# An antibody Fv against a putative repeat protein from Prauserella

The target, a putative repeat protein of the TIGR04042 family (possibly one domain of it): MPEVYFHVRWPDGVSRRFYSPSTVIEEHLRTGGRYRIGDFLERTRAALVVASERVAAVHGFPCGRAAATVVALDDLATDLPADAAVLVERFDR

The starting Fv, with each chain numbered sequentially: VH: QVQLVQSGAEVKKPGASVKVSCKASGFKKNEGRIHWVRQAPGQRLEWMGWIYMLFPVAIYDAKFQGRVTITRDTSASTAYMELSSLRSEDTAVYYCARRKDLNYRLEVWGQGTLVTVSS VL: DIVMTQSPDSLAVSLGERATINCKSSQSLLSSGGGKFRVAWYQQKPGQPPKLLIYWDSTRASGVPDRFSGSGSGTDFTLTISSLQAEDVAVYYCKQRKGYNTFGGGTKVEIK

Folding the sequences together gives this model.
């Protein structure tokens, strides 16, 4: 499966790179898109569930790296206020 | 009103298994993690593991690896913790817990389930 | 594994006086992004589940009185009750969440 990385600028100005095991994430996030943190998490979780299911269909078990991405995003969002937003900067391989 | 409601107290013999349920209600989505924490009489809180309700991933503390299985039924908004090969030292109150919103803190706790293991 | 060590195991404090509870982690709990530490404090009364007081080392949870404060850095953390009230009699636990989750051994606070 083609892996993809998505780069996201957080409200503190720091850009971070996150892993997806498939390009499905590009159907949920747009380059240059600004998303409220709740909406962003909902979009990324939906995409990563699908991506993990595709990995499981091939390998017989869910993608651990997809789960790690979900955990990392949750951890980073913990201190953000409800109205905080993030900026999707780009995708790469 | 957000809450976690657990199954009732259980009495078990050594060597048996126990399965405790934890039903979530009043939460907007089945997102986030359900954690399991136990407390033996007079002892510290002991984290056992967690499961994502939306994602098929469970993580266990090494002390429980091989004896504990955490599962979920997403349609019922319910998590389960099963502990096998019970010993008297497994006598404890078993809690489930999760965060109230997007914050990564255990703010919502179930009422606890007393599991007593005695011969 | 990150070990959390609390001290003291118990303490008795006169009403209106200051109670201080310490917690030490075996590793730094510094978060990667915010200059905050991944430690929380919980209060537990008999027959009840724990109640969150402080998260991110020093941030009070909603509805927690101002007399509760958290501080510390690196591996050393403190919960302070500035003026002990009768309703503050409980066991207090620190918890880390940098790796998995680990609770401290607890500190029983009593009125002297």
């Amino acid at each position: 499966m083609p892996e993809v990385y998505f780069h996201v600028r957080w409200p503190d100005g720091v850009s971070r790179r996150f892993y997806s095991p498939s390009t499905v994430i590009e159907e949920h996030l747009r380059t240059g898109g600004r998303y409220r943190i709740g909406d962003f998490l909902e979009r990324t979780r939906a995409a990563l569930v699908v991506a993990s299911e595709r990995v499981a269909a091939v390998h017989g078990f869910p993608c651990g790296r997809a789960a790690a991405t979900v955990v990392a995003l949750d951890d980073l969002a913990t201190d953000l206020p409800a109205d905080a937003a993030v900026l999707v900067e780009r995708f790469d391989r | 009103q957000v809450q976690l409601v657990q199954s009732g107290a259980e009495v078990k013999k050594p060597g048996a298994s126990v399965k405790v349920s934890c039903k979530a209600s009043g939460f907007k989505k089945n997102e986030g993690r359900i954690h399991w924490v136990r407390q033996a009489p007079g002892q510290r809180l002991e984290w056992m593991g967690w499961i994502y309700m939306l994602f098929p991933v469970a993580i266990y503390d090494a002390k429980f690896q091989g004896r504990v299985t955490i599962t979920r039924d997403t349609s019922a908004s319910t998590a389960y913790m099963e502990l096998s090969s019970l010993r008297s030292e497994d006598t404890a109150v078993y809690y489930c817990a999760r965060r109230k919103d997007l914050n990564y803190r255990l703010e919502v706790w179930g009422q606890g389930t007393l599991v007593t293991v005695s011969s | 594994d990150i070990v959390m060590t609390q001290s003291p195991d118990s303490l008795a404090v006169s009403l209106g006086e200051r109670a201080t509870i310490n917690c030490k982690s075996s590793q730094s709990l510094l978060s990667s992004g915010g200059g905050k530490f991944r430690v929380a404090w919980y209060q537990q009364k008999p027959g009840q589940p724990p109640k969150l007081l402080i998260y991110w080392d020093s941030t009070r949870a909603s509805g927690v009185p101002d007399r509760f404060s958290g501080s510390g850095s690196g591996t050393d953390f403190t919960l302070t009750i500035s003026s002990l009230q009768a309703e503050d009699v409980a066991v207090y636990y620190c918890k880390q969440r940098k790796g998995y989750n680990t609770f401290g051994g607890g500190t029983k606070v009593e009125i002297k």

All structures and binding outcomes here are computed predictions, not measurements.

## CDR-H2 and CDR-H3

Predicted affinity for the H:Y52->W/L:Y55->F variant stays about the same, so the starting design remains the running best. (H: and L: mark the binder's heavy and light chains; unprefixed residues are the target's.) H:Y52 lies against V70 and V71 and hydrogen-bonds to D74. Tryptophan keeps V70 and leans on D74 without that bond, while H:R33 gains a salt bridge to D74, perhaps compensating. Framework residue L:Y55 had only grazed D79.

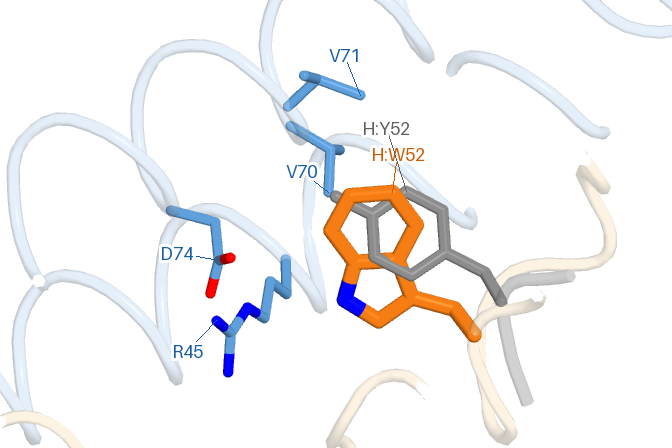
H:Y52->W beside R45, V70, V71 and D74, with the old side chain gray, the new one orange and target residues blue. Here and below, any dashes link polar atoms that lie close in one sampled model; the discussion ignores those that don't recur across predictions.

Binding is next modelled for H:V57->P/H:Y104->G, which hurts it. H:V57 only brushes A67, whereas H:Y104 rests on T78. The variant cannot be placed reliably, so either the lost ring or a proline-distorted CDR-H2 could be responsible.

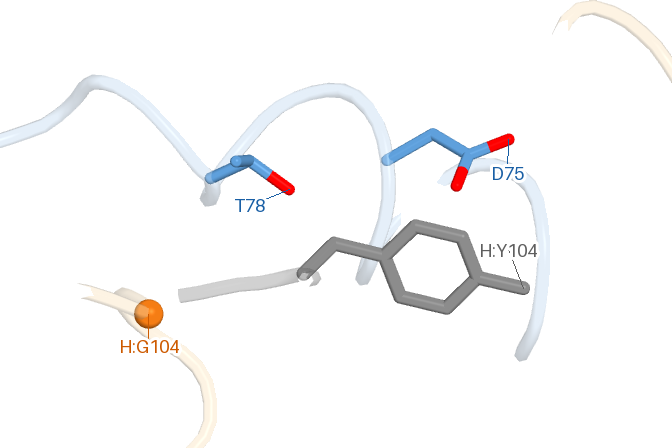
H:Y104->G near D75 and T78, laid onto the earlier design's pose.

If H:F55->M/H:L102->F is made, binding is predicted to be better, and this becomes the running best. In CDR-H2, methionine gives up L48 and S52 but keeps the hydrophobic patch of V49, A66, A67 and V70. In CDR-H3, H:L102 reached only L41, while the larger phenylalanine also covers I37 and A77. That extra nonpolar burial is a plausible source of the gain, though the mutations come together.

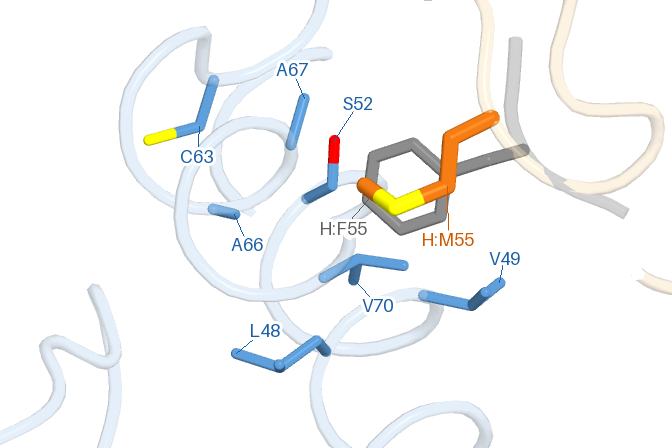
H:F55->M among L48, V49, S52, C63, A66, A67 and V70.

Compared with the running best, H:F102->P/L:R38->F produces looser predicted binding. Proline withdraws from I37 and A77 and merely skims G38, L41 and R45. In CDR-L1, L:R38 had a hydrogen bond to T78 and a salt bridge to D79; phenylalanine can only lie against D79.

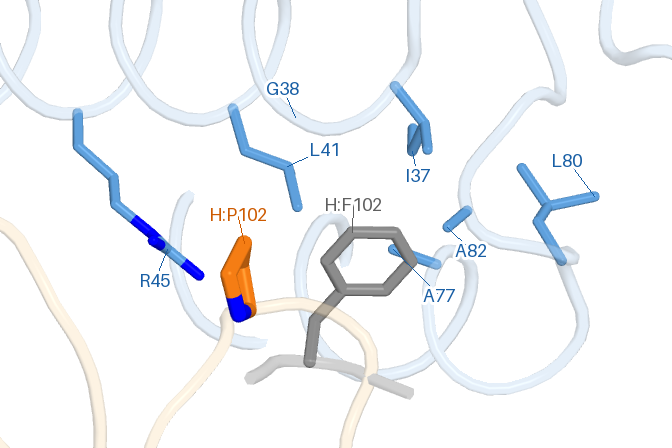
H:F102->P with I37, G38, L41, R45, A77, L80 and A82.

## Around D74, D75 and D79

At a glance, H:R33->Y/L:R97->N seems to hurt modelled binding. H:R33, in CDR-H1, pairs with both D74 and D75, while here the tyrosine hardly reaches V70 and D74. In CDR-L3, the shorter asparagine loses the hydrogen bond L:R97 made to T78. Two positive charges leave an acidic surface at once, and the pose shifts.

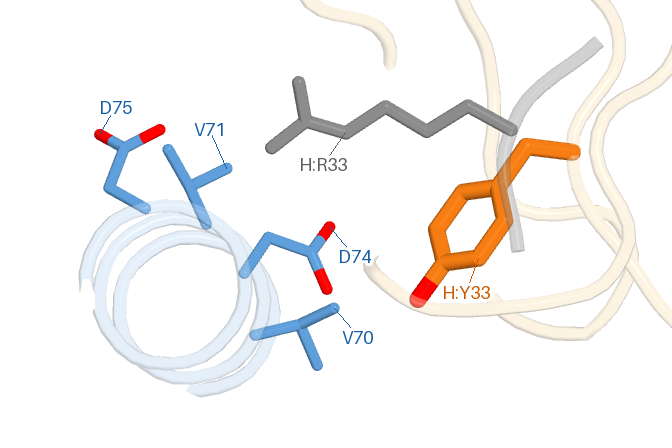
H:R33->Y beside V70, V71, D74 and D75.

As for H:R33->A/H:Y104->R, the binder is predicted to end up binding far worse. Alanine cannot bridge to D74 or D75, and the ring against T78 is gone. Moving a positive charge to CDR-H3 apparently does not compensate, though there is no dependable pose to inspect.

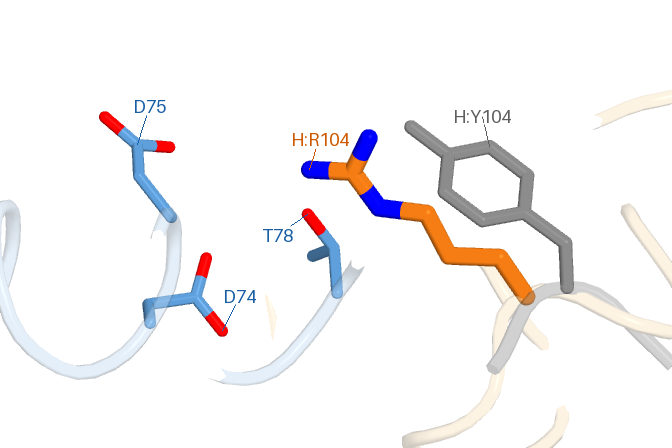
H:Y104->R near D74, D75 and T78, laid onto the earlier design's pose.

Predicted affinity for the H:Y52->N/L:R38->G variant drops sharply. This round removes both the ring over V70, V71 and D74 and the arginine holding T78 and D79. Again the model finds no convincing placement, so the two losses cannot be separated.

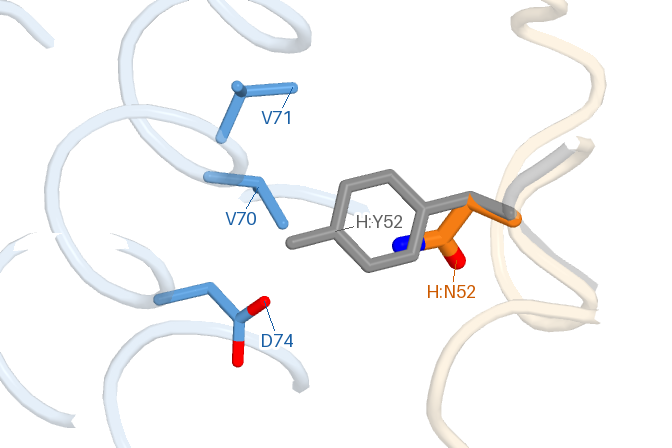
H:Y52->N near V70, V71 and D74, laid onto the earlier design's pose.

Modelling H:Y52->H/L:G33->L shows a large benefit to binding, and it becomes the running best. Histidine retains the V70 contact and the D74 hydrogen bond with a smaller ring. In CDR-L1, where glycine scarcely met D12 and D79, leucine settles against D12, L76 and L80. H:N103 also now touches T78 and bonds to the L80 backbone, although the salt bridges to D74 disappear. The new hydrophobic contact probably contributes, but neither mutation is tested alone.

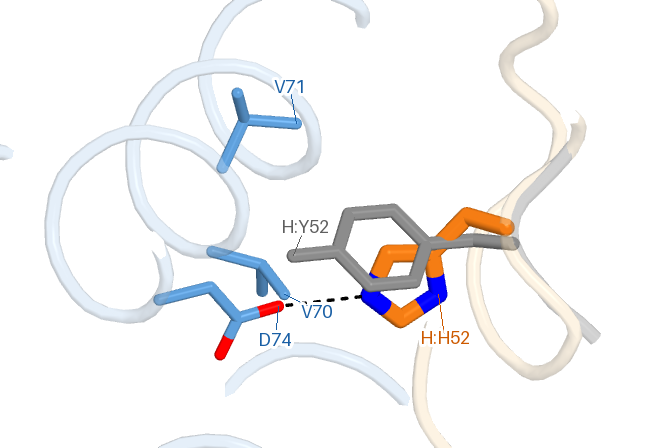
H:Y52->H beside V70, V71 and D74.

## The heavy-chain rim

With H:P56->Q/H:N103->V, binding is expected to be much poorer. Glutamine loses the contact H:P56 made with P62. Valine has no polar side chain to bond with the L80 backbone, and it leaves T78, just brushing A82.

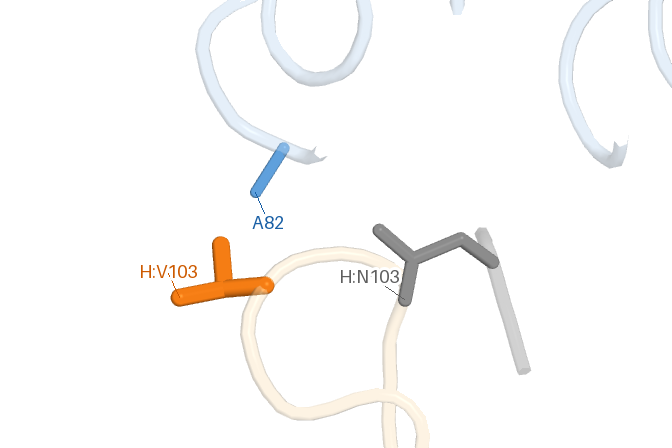
H:N103->V near A82, with the old binder laid onto the new pose.

Set against the running best, H:L54->W/H:M55->F gives looser computed binding. Tryptophan trades leucine's R45 contact for V49, and phenylalanine regains L48 while keeping methionine's partners. The contacts do not explain the decline; adjacent large rings may simply be hard to accommodate.

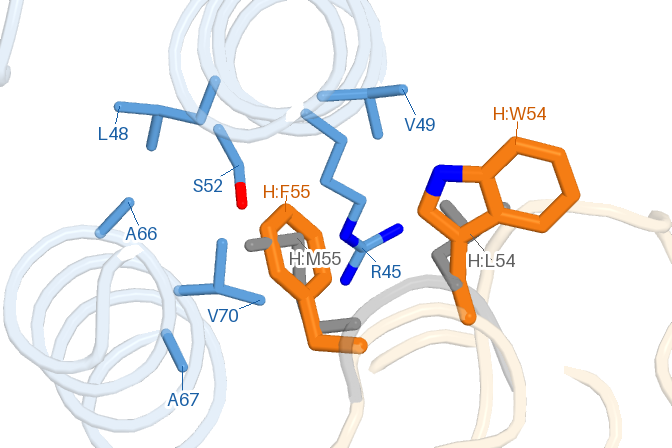
H:M55->F and H:L54->W with R45, L48, V49, S52, A66, A67 and V70.

On a quick look, H:E31->D/H:P56->G seems binding-neutral in the model and is not kept. The shorter acid in CDR-H1 still forms the salt bridge to R45. Glycine lets go of P62 while H:L54 picks up V49, suggesting that the P62 contact is dispensable.

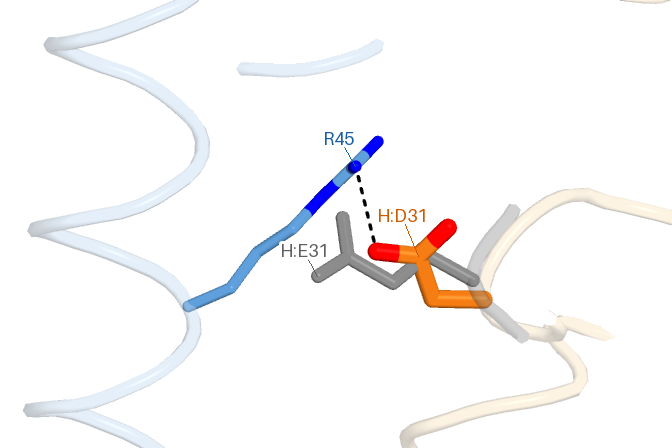
H:E31->D facing R45.

## CDR-L1 and the acidic helix

As for H:N103->D/L:R38->Y, predicted binding comes out far worse. Aspartate loses T78 and L80, perhaps repelled by the target's nearby acids. Tyrosine hydrogen-bonds to D79 but replaces neither arginine's salt bridge there nor its bond to the D75 backbone. L:L33 also slips off L76.

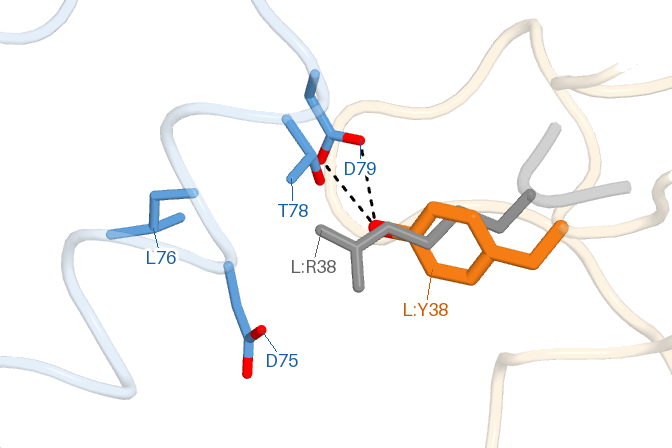
L:R38->Y with D75, L76, T78 and D79.

Predicted affinity for the H:E31->V/L:R38->K variant is essentially unchanged, and the running best stands. Valine gives up the R45 salt bridge, which therefore looks inessential here. Lysine loses the D75 backbone bond but preserves the charge pair with D79.

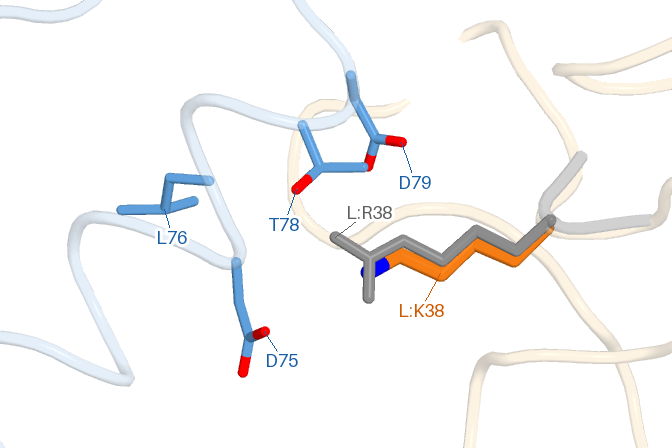
L:R38->K with D75, L76, T78 and D79.

Binding is then computed for L:K36->R/L:R38->F, which hurts it badly. L:R36 gains a hydrogen bond to the backbone of D79, a residue the lysine hardly reached. But L:F38 forfeits the D79 salt bridge and the D75 backbone bond, and H:N103 releases T78 and L80. A neighboring arginine seems no substitute for a charge at L:38.

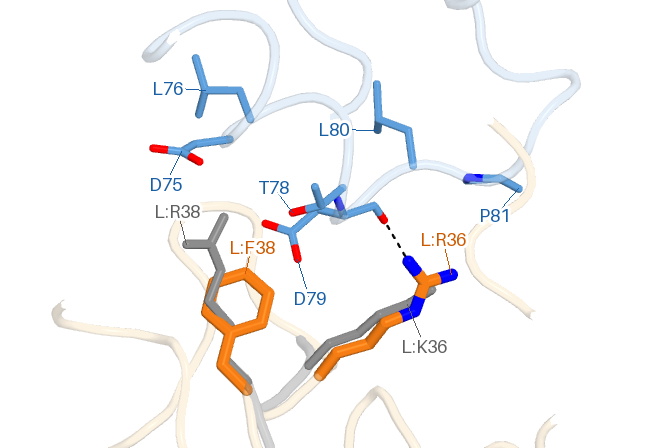
L:R38->F and L:K36->R with D75, L76, T78, D79, L80 and P81.

If H:P56->L/L:S31->N is made, the model expects poorer binding. Leucine only grazes P62, and asparagine touches D79 without serine's hydrogen bond. H:N103 loses T78 too. Since glycine was tolerated at H:56, the P62 contact alone is an unlikely explanation.

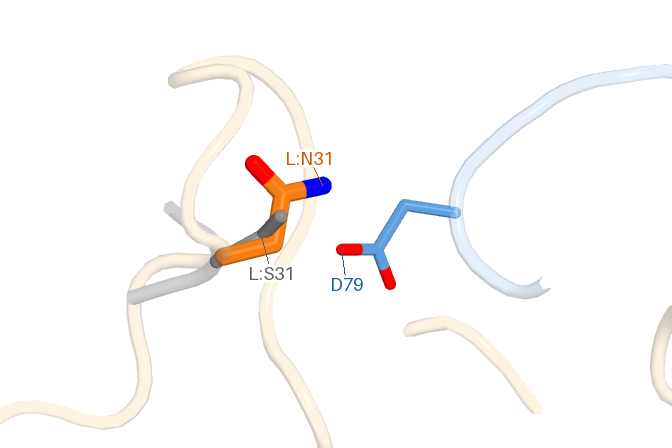
L:S31->N beside D79.

Relative to the running best, H:R33->Y/L:V39->L produces tighter predicted binding and is carried forward. H:R33 had held D75 and the V71 backbone. Tyrosine instead lies against D74 and hydrogen-bonds to it, as H:H52 gives up its own bond there. L:R38 picks up the D75 salt bridge, while H:N103 lets go of T78 and L80. L:39 makes no lasting target contact with either residue, so any effect is presumably indirect. This tyrosine appeared in a weaker variant earlier; having H:H52 beside it and L:R97 intact may make the difference.

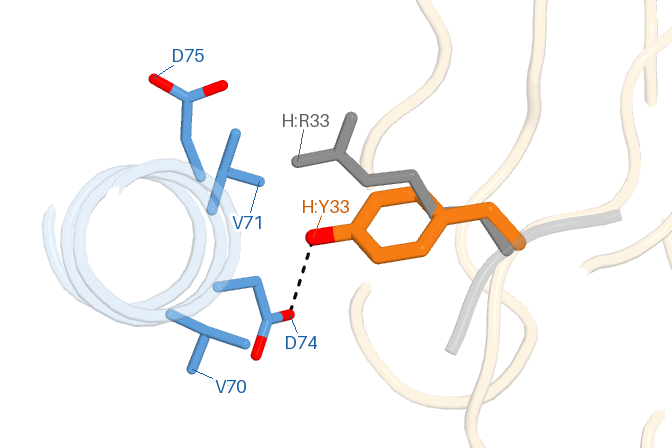
H:R33->Y beside V70, V71, D74 and D75.

At first pass, H:Y104->F/L:R38->K seems to hurt predicted binding severely. Phenylalanine still rests on T78, and lysine still pairs with D75 and D79. However, arginine's hydrogen bonds to T78 and the D75 backbone vanish, as do the bridge from H:E31 to R45 and the bond from L:R97 to the T78 backbone. Lysine was tolerated before, so either the tyrosine hydroxyl matters or this interface depends more on arginine.

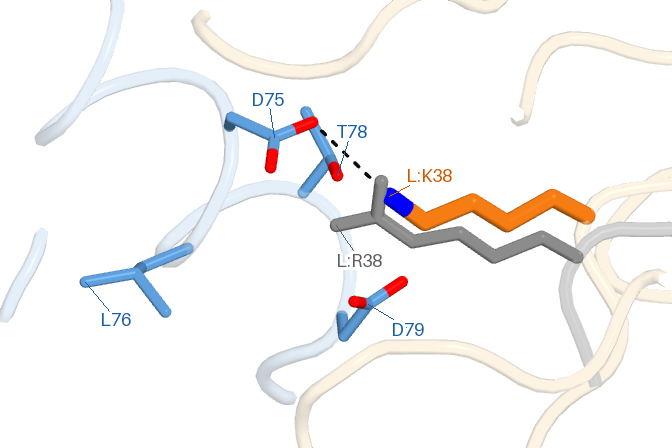
L:R38->K with D75, L76, T78 and D79.

## What the target wants

The best design carries H:R33->Y/H:Y52->H/H:F55->M/H:L102->F/L:G33->L/L:V39->L. Its interface is confidently modelled, and it is predicted to bind far better than the start.

Its sequence: VH: QVQLVQSGAEVKKPGASVKVSCKASGFKKNEGYIHWVRQAPGQRLEWMGWIHMLMPVAIYDAKFQGRVTITRDTSASTAYMELSSLRSEDTAVYYCARRKDFNYRLEVWGQGTLVTVSS VL: DIVMTQSPDSLAVSLGERATINCKSSQSLLSSLGGKFRLAWYQQKPGQPPKLLIYWDSTRASGVPDRFSGSGSGTDFTLTISSLQAEDVAVYYCKQRKGYNTFGGGTKVEIK

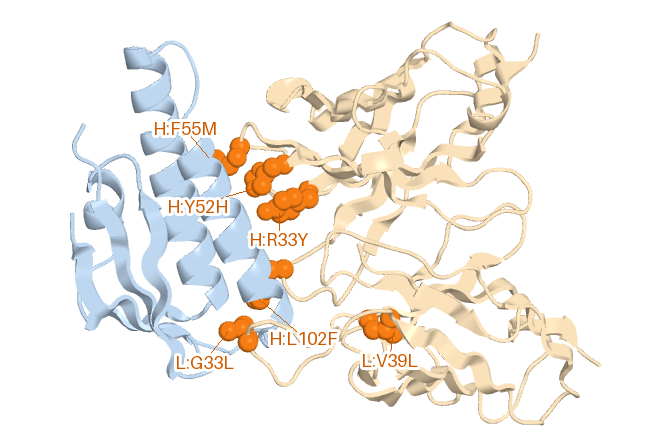
The whole final complex, with the target pale blue, the binder pale orange and side chains that differ from the start as orange spheres.

The predictions favor hydrophobic side chains on the target's nonpolar patches: methionine at H:55 against V49, A66, A67 and V70, phenylalanine at H:102 over I37, L41 and A77, and leucine at L:33 against L76 and L80. Around V70, V71 and D74 they favor rings, with H:W50, H:H52 and, in this setting, H:Y33 supplying a hydrogen bond.

The stretch from D75 to D79 appears to want positive charge and hydrogen-bond donors, best provided by L:R38 and L:R97, with H:Y104 against T78. The R45 salt bridge and the P62 contact look more negotiable.

The model argues against an uncharged residue at L:38, replacing H:Y104, valine or aspartate at H:103, and paired aromatics at H:54 and H:55. Each was tried only alongside another mutation, so these preferences remain inferences.